# Tuning a minibinder against SecB

A tyrosine marks one end of this site on SecB, a bacterial protein-export chaperone. From there a target strand runs alongside a strand of the 78-residue minibinder, and the two pair through backbone hydrogen bonds. All structures and binding effects here are computed, not measured, and may be mistaken.

Target sequence: MAETQEKPKGINLAVGAQYIKDLSFENSHFLTHIQSPPAQPETDVKFDVQSTPLEDGKTEVVLRLVGTVKSQDKPIYILDLSYAGLFILSGATQSMAEDIFMVECPRILFPFVRGIVTNITQDSGFPPLYLAPAIDFASIWHQKKSKKTDAPEKGA

Starting binder: QDDEDRRRARFRRLKRRVRRELRKLLPPRPLSLIFIRQDGRIHIRILDPGGRVLFEAEFPDSDPDYLERVLELIRETL

The two are predicted to dock like this:
Amino acid sequence: MAETQEKPKGINLAVGAQYIKDLSFENSHFLTHIQSPPAQPETDVKFDVQSTPLEDGKTEVVLRLVGTVKSQDKPIYILDLSYAGLFILSGATQSMAEDIFMVECPRILFPFVRGIVTNITQDSGFPPLYLAPAIDFASIWHQKKSKKTDAPEKGA
Amino acid sequence: QDDEDRRRARFRRLKRRVRRELRKLLPPRPLSLIFIRQDGRIHIRILDPGGRVLFEAEFPDSDPDYLERVLELIRETL
């Protein structure tokens, strides 16, 4: 709702079904032998966004989170979540559509991802993995576009 | 430490093998695949887009054969 400028006329984004596409969680049972809290847990979180056109004009946007929590270089838990939403976009150019699916759509999905991650990790025997309140998906997408345009990647 | 590495490797193989098996058994469709390894147990759940459970299983993480048993059950159920 914090609008900085008017949207172009004719662009509409409808949010359809959302679902967990893929969820993998590993939590080693370390509590059996560990009495002292782990020294300063180290957290690593990586995001990725993918969009895939489907039949009937829908696009599936998947926000993937890979989270690892370690203590002294030993993993405590590993979480790999792919959360999907179905979107219908009308009135956008192809270039605008790409930006919307890679920035706006993950922004819409993120609060649900955040809630799922909290729920899953709160049962780990450690404090939940708390994600930042906002992720700059625009910067992630911009970096991804710059690498594709300026320096095409070579195969291994 | 070696035992945990072996169990992690088996769990990764399970996820890969289940995805491959589903591609063989079902037409292409959206599915929710849930794999949890926690508290010495393996949980797997496969759902359709409407949230209907198509397959659900639970095994001890210590069972060295759970991967093969999961695949067998999937083939029988789906």
């Amino acid at each position: 709702m914090a609008e900085t400028q008017e949207k172009p006329k004719g662009i509409n984004l409808a949010v359809g079904a959302q679902y967990i596409k893929d969820l993998s969680f590993e939590n080693s049972h370390f509590l059996t032998h560990i009495q002292s809290p782990p020294a300063q847990p180290e957290t690593d979180v990586k995001f990725d966004v993918q969009s895939t056109p489907l039949e009937d004009g829908k696009t599936e946007v998947v926000l993937r989170l890979v989270g690892t929590v370690k203590s002294q270089d030993k993993p405590i838990y590993i979480l790999d979540l792919s959360y999907a939403g179905l979107f219908i976009l009308s009135g956008a150019t192809q270039s605008m559509a790409e930006d919307i699916f890679m920035v706006e759509c993950p922004r819409i999905l993120f609060p649900f991802v955040r809630g799922i991650v909290t729920n899953i990790t709160q049962d780990s025997g450690f404090p939940p993995l708390y994600l930042a309140p906002a992720i700059d998906f625009a910067s992630i997408w911009h970096q991804k576009k710059s690498k594709k345009t300026d320096a095409p990647e070579k195969g291994a | 430490q070696d035992d945990e590495d072996r169990r992690r490797a088996r769990f990764r193989r399970l996820k890969r093998r289940v995805r491959r098996e589903l591609r063989k058994l079902l037409p292409p469709r959206p599915l929710s695949l849930i794999f949890i390894r926690q508290d010495g147990r393996i949980h797997i759940r496969i759902l359709d887009p409407g949230g209907r459970v198509l397959f659900e299983a639970e095994f001890p993480d210590s069972d060295p054969d759970y991967l093969e048993r999961v695949l067998e059950l999937i083939r029988e159920t789906l």

Each step makes substitutions in the working design, the best binder so far, and is judged against it.

Step 1. S32V and F35D alter the binder's pairing strand, where S32 hydrogen-bonds to the backbone of SecB I20 and F35 pairs with SecB L23 and F25. The substitutions are predicted to weaken binding greatly and are dropped. The binder finds no reliable placement. Losing the hydroxyl or putting a charge near acidic SecB D22 could each be responsible.

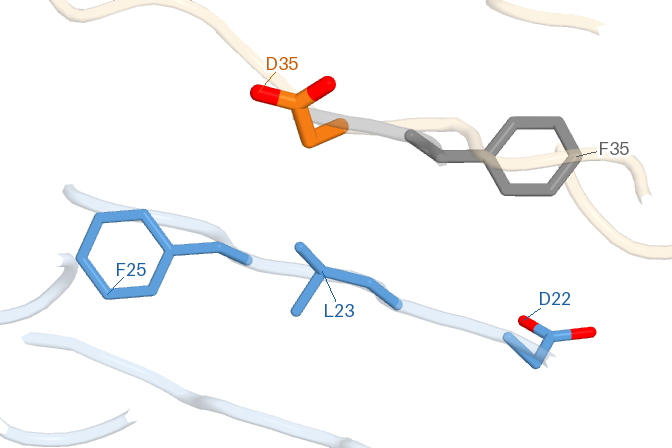
F35D overlaid on the earlier pose near SecB D22, L23 and F25, with the old side chain gray, the new one orange and target residues blue. The close-ups each come from a single predicted structure, whose polar contacts are dashed; a bond that most other predictions lack is treated as absent in the text.

Step 2. E4S shortens a glutamate in the binder's first helix that hydrogen-bonds to SecB S28. The modelled interface deteriorates, so E4 stays. Serine makes no lasting contact, probably because it cannot reach the target loop.

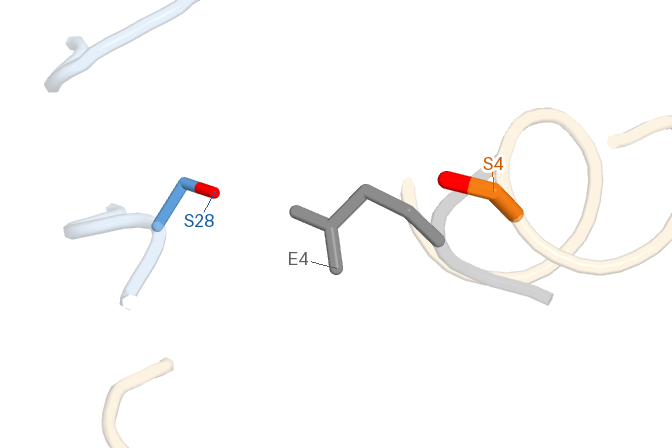
E4S beside SecB S28.

Step 3. P30K replaces a binder loop proline that rests against SecB Y19. Predicted binding is stronger, and K30 enters the working design. Lysine keeps the Y19 contact and adds SecB L86, suggesting that its long hydrocarbon stem covers more of this patch.

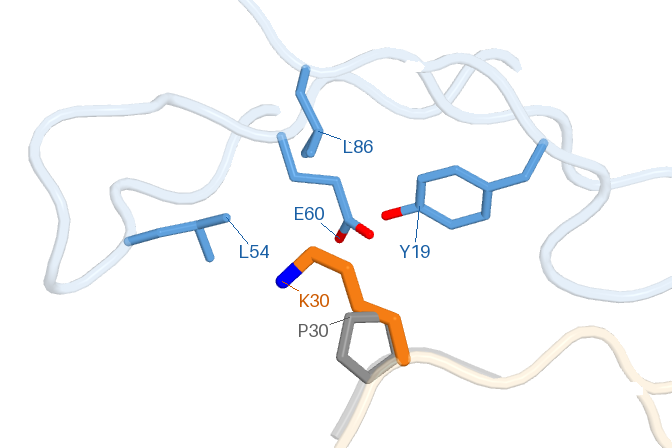
P30K with SecB Y19, L54, E60 and L86.

Step 4. R8Y changes a helix residue touching SecB P75, and I34L a strand residue touching SecB L23. Together they are predicted to be very harmful, and both are discarded. No dependable pose emerges. Leucine lacks the beta-branching that suits strands, but the stiff ring at position 8 could equally be the cause.

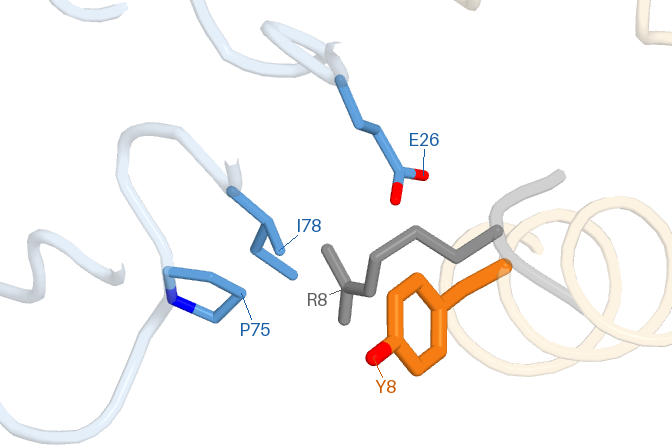
R8Y near SecB E26, P75 and I78.

Step 5. K15H replaces a helix lysine that touches and hydrogen-bonds to SecB S24. The substitution is predicted to be harmless but brings no gain, so K15 remains. Histidine makes both kinds of contact with SecB D22 instead, apparently an even trade.

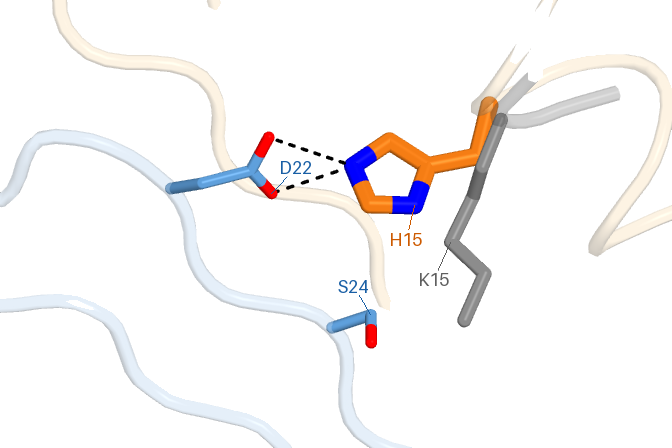
K15H with SecB D22 and S24.

Step 6. S32A removes the hydroxyl bonded to SecB I20, while F35M replaces a strand ring that now also touches SecB S24. The modelled interface deteriorates sharply, and the pair is rejected. A32 only grazes SecB I20 and K21, while M35 keeps the backbone pairing without the S24 contact. New contacts elsewhere, including a salt bridge from binder K15 to SecB D80, do not compensate. The lost serine bond is a plausible cause, though not an isolated one.

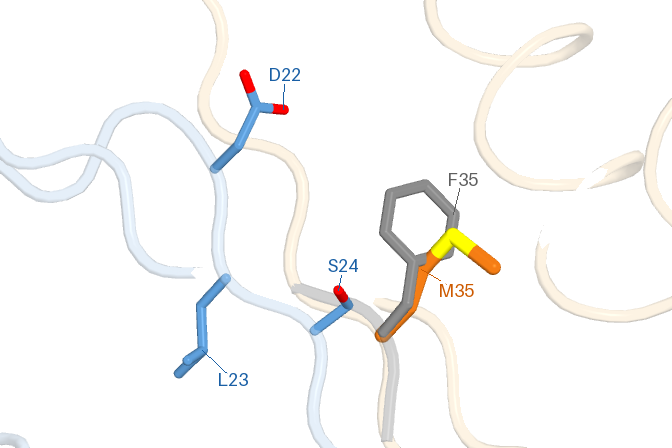
F35M beside SecB D22, L23 and S24.

Step 7. E4D shortens the glutamate, which in the working design touches and hydrogen-bonds to SecB H29. L33E charges a strand position paired with SecB K21 and L23. The combination is predicted to impair binding severely and is set aside. Docking becomes uncertain, perhaps because aspartate falls short or because E33 approaches acidic SecB D22.

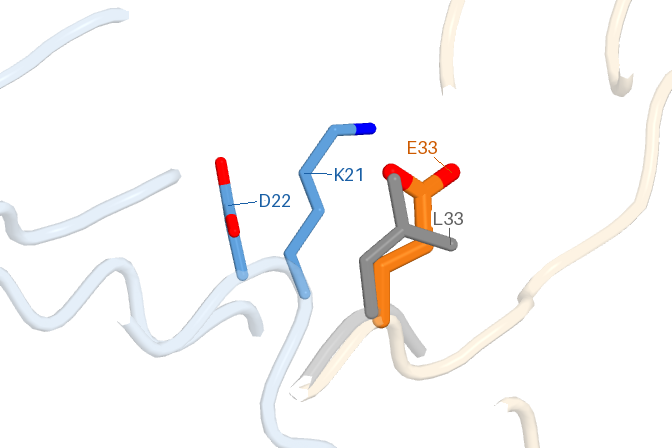
L33E near SecB K21 and D22.

Step 8. F35A alone removes the ring that lies against SecB S24. Predicted binding is much weaker, and F35 is retained. Alanine still pairs with SecB L23 and F25 but loses the S24 contact, and binder R19 and Q38 add contacts to no avail. Backbone bonds thus seem insufficient without side-chain bulk here.

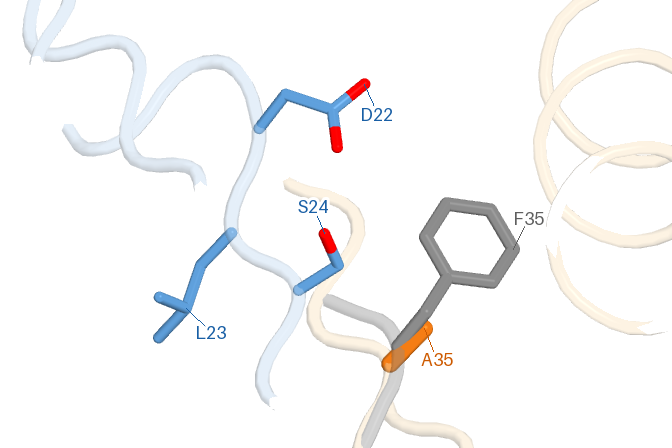
F35A with SecB D22, L23 and S24.

Step 9. F35Q replaces the same ring, and R37Q a strand arginine that lies against SecB E26 and forms a salt bridge with it. These are predicted to weaken binding greatly, so neither is kept. Both glutamines preserve the backbone pairing, and binder R19 gains a bond to the SecB K21 backbone, but the S24 and E26 contacts vanish. Lost packing and lost charge attraction may both contribute.

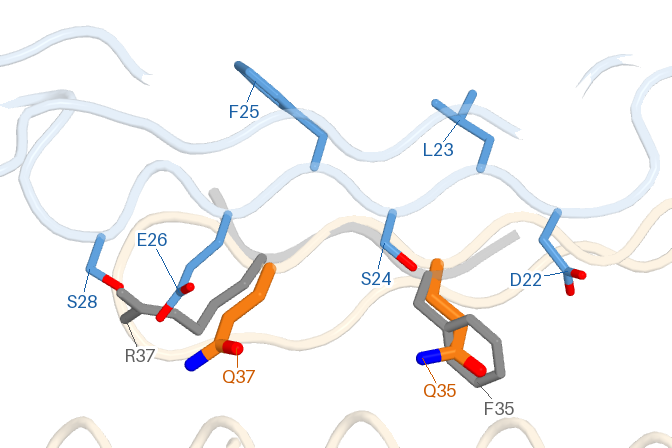
R37Q and F35Q along SecB D22, L23, S24, F25, E26 and S28.

Step 10. L33Q changes the strand residue paired with SecB K21 and L23, and I36L the one resting on SecB F25. The modelled interface deteriorates drastically, leaving the working design unchanged. The complex has no trustworthy arrangement. As in step 7, a polar residue at 33 may be unwelcome, although the reshaped side chain at 36 could also matter.

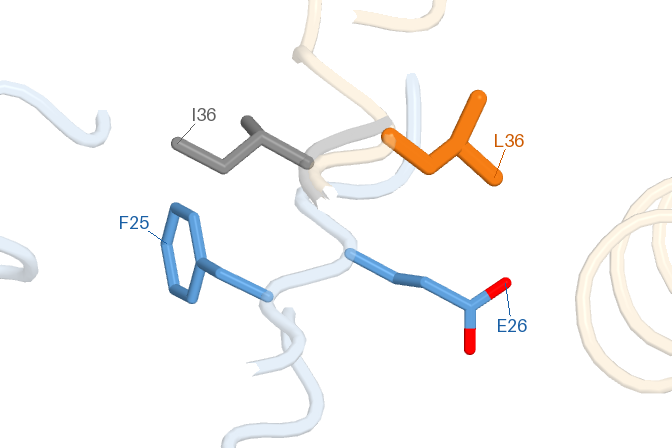
I36L overlaid on the earlier pose near SecB F25 and E26.

Step 11. K15Y and F35Y put tyrosines at two binder positions that touch SecB S24. The pair is predicted to be very harmful and is dropped. Y35 retains the phenylalanine's contacts, whereas Y15 loses the hydrogen bond and merely brushes SecB S24 and D80. That points toward position 15, though the extra hydroxyl at 35 may carry its own cost.

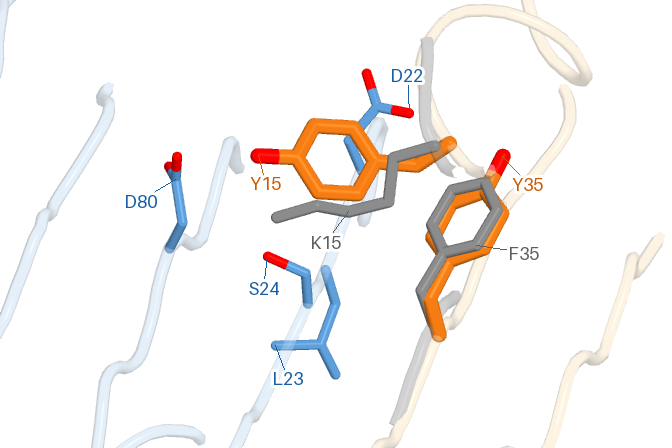
F35Y and K15Y with SecB D22, L23, S24 and D80.

Step 12. R19Y replaces the binder helix arginine salt-bridged to SecB D22, and K30L the lysine on SecB Y19 and L86. Predicted binding is about the same, so neither is adopted. The new tyrosine touches and hydrogen-bonds to D22, while leucine keeps both of lysine's contacts. Neither charge appears essential when the contacts are replaced.

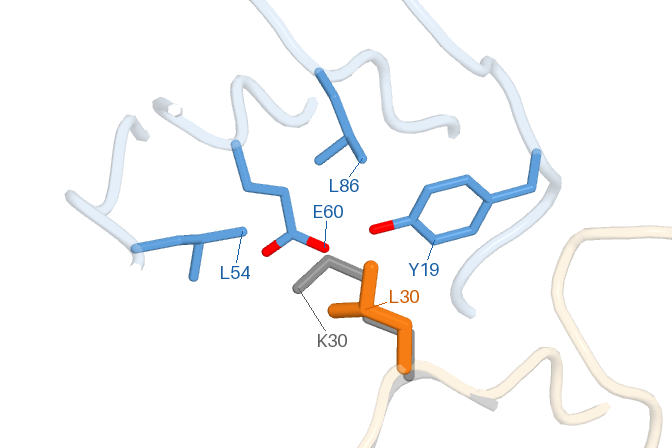
K30L with SecB Y19, L54, E60 and L86.

Step 13. E4I and R19I remove the helix's hydrogen bond to SecB H29 and its salt bridge to SecB D22. They are predicted to impair binding severely and are discarded. The binder's position becomes unreliable, plausibly because isoleucine can supply neither polar link.

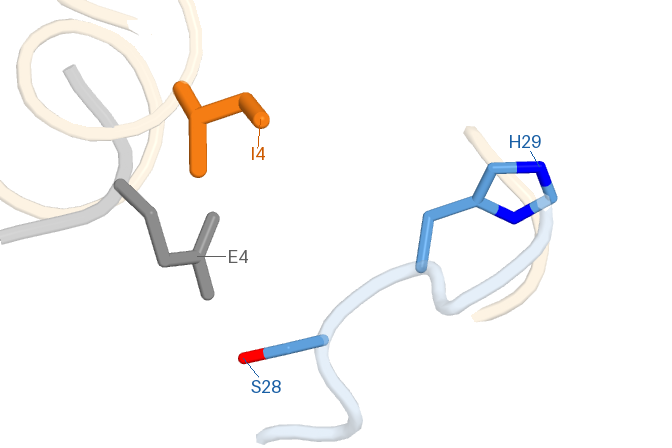
E4I near SecB S28 and H29.

Step 14. R19V replaces the partner of SecB D22, and K30Y the loop residue on SecB Y19 and L86. Predicted binding is far weaker, and the working design stands. Y30 keeps those contacts and adds SecB L54, and binder Q38 bonds to SecB N27, but V19 loses touch with the target. Comparison with step 12 suggests that position 19 needs to reach D22, though Y30 may share the blame.

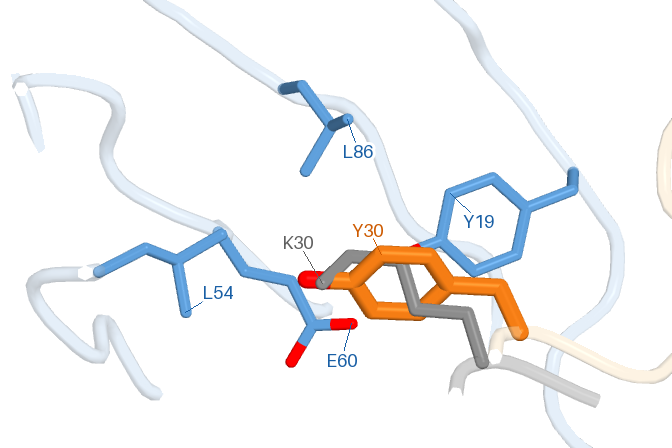
K30Y with SecB Y19, L54, E60 and L86.

Step 15. K15H again replaces the lysine bonded to SecB S24, now with P49L at a binder loop position that has no lasting target contact. The pair is predicted to strengthen binding, and both are carried forward. H15 switches to SecB D22, and L49 settles against SecB Y19. Binder L33 gains contact with D22, and K30 reaches SecB L54 while nearing the like-charged SecB K21. Since K15H alone was neutral, leucine's nonpolar contact with the tyrosine is the likelier source of the gain.

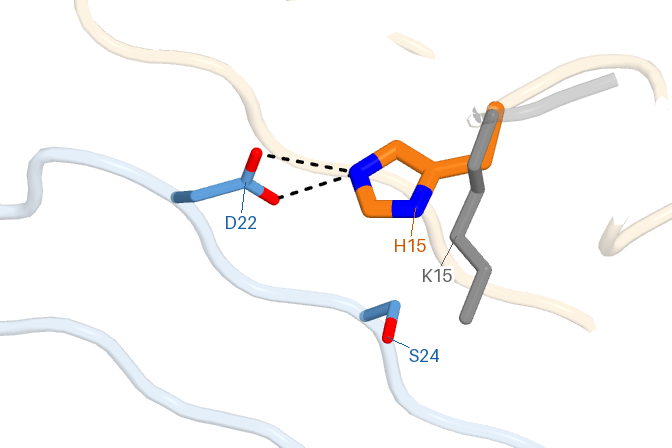
K15H between SecB D22 and S24.

Step 16. L31Y enlarges a binder loop residue that grazes SecB K21, and F35M again replaces the ring on SecB S24. The modelled interface improves, and both join the working design. Y31 only skims SecB Y19, I20 and K21, and M35 keeps the backbone pairing without touching S24. Binder R29 now lies against SecB Y19, L54 and E60, while the contacts that K30 and L33 gained in step 15 disappear. This loop rearrangement may explain the gain, but neither substitution is isolated. Methionine is evidently acceptable here, which casts more suspicion on S32A in step 6.

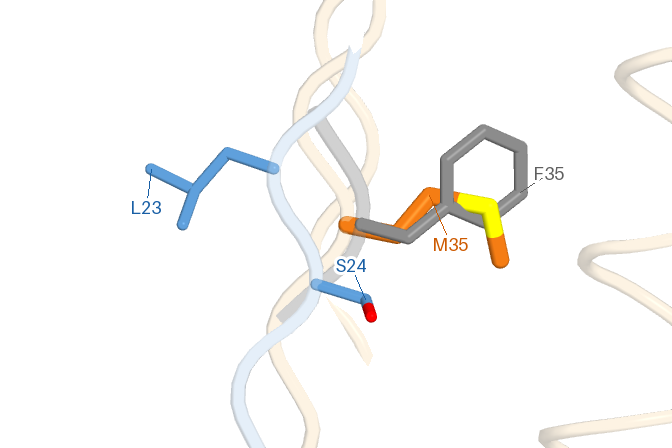
F35M beside SecB L23 and S24.

The best design overall carries K15H, P30K, L31Y, F35M and P49L. Its modelled interface is confidently placed, and its predicted binding is far stronger than that of the starting binder.

Final binder: QDDEDRRRARFRRLHRRVRRELRKLLPPRKYSLIMIRQDGRIHIRILDLGGRVLFEAEFPDSDPDYLERVLELIRETL

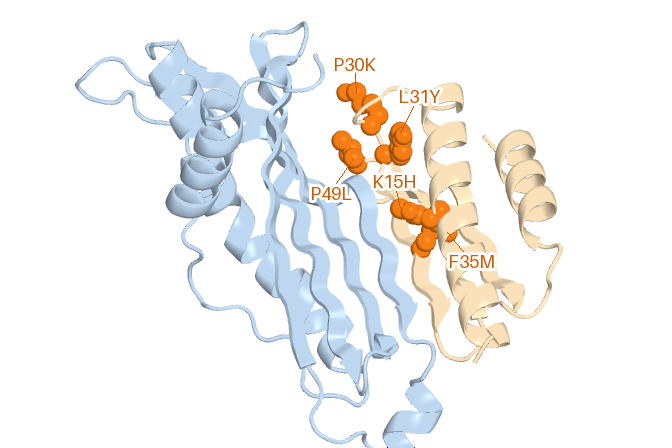
The final complex, with SecB pale blue, the binder pale orange and side chains that differ from the start as orange spheres.

The predictions favor an intact binder strand, with the backbones of positions 33, 35 and 37 paired to SecB K21, L23, F25 and N27. They favor keeping serine at 32 for the target's I20 backbone, leucine at 33, isoleucines at 34 and 36 against its L23 and F25, and arginine at 37 for its E26, although these were changed only in pairs. Position 35 appears to need a sizeable nonpolar side chain, such as phenylalanine or methionine.

Around that strand, the predictions favor covering SecB Y19 with leucine at binder position 49 and a long side chain from the loop at 29 or 30. In the helix, they favor glutamate over serine at 4, and side chains at 15 and 19 able to hydrogen-bond to SecB S24 or D22. Alanine at 35 is the clearest thing to avoid. Polar replacements at 33 or 35 and nonpolar ones at 19 or 32 also fare badly in the models, though always alongside another substitution.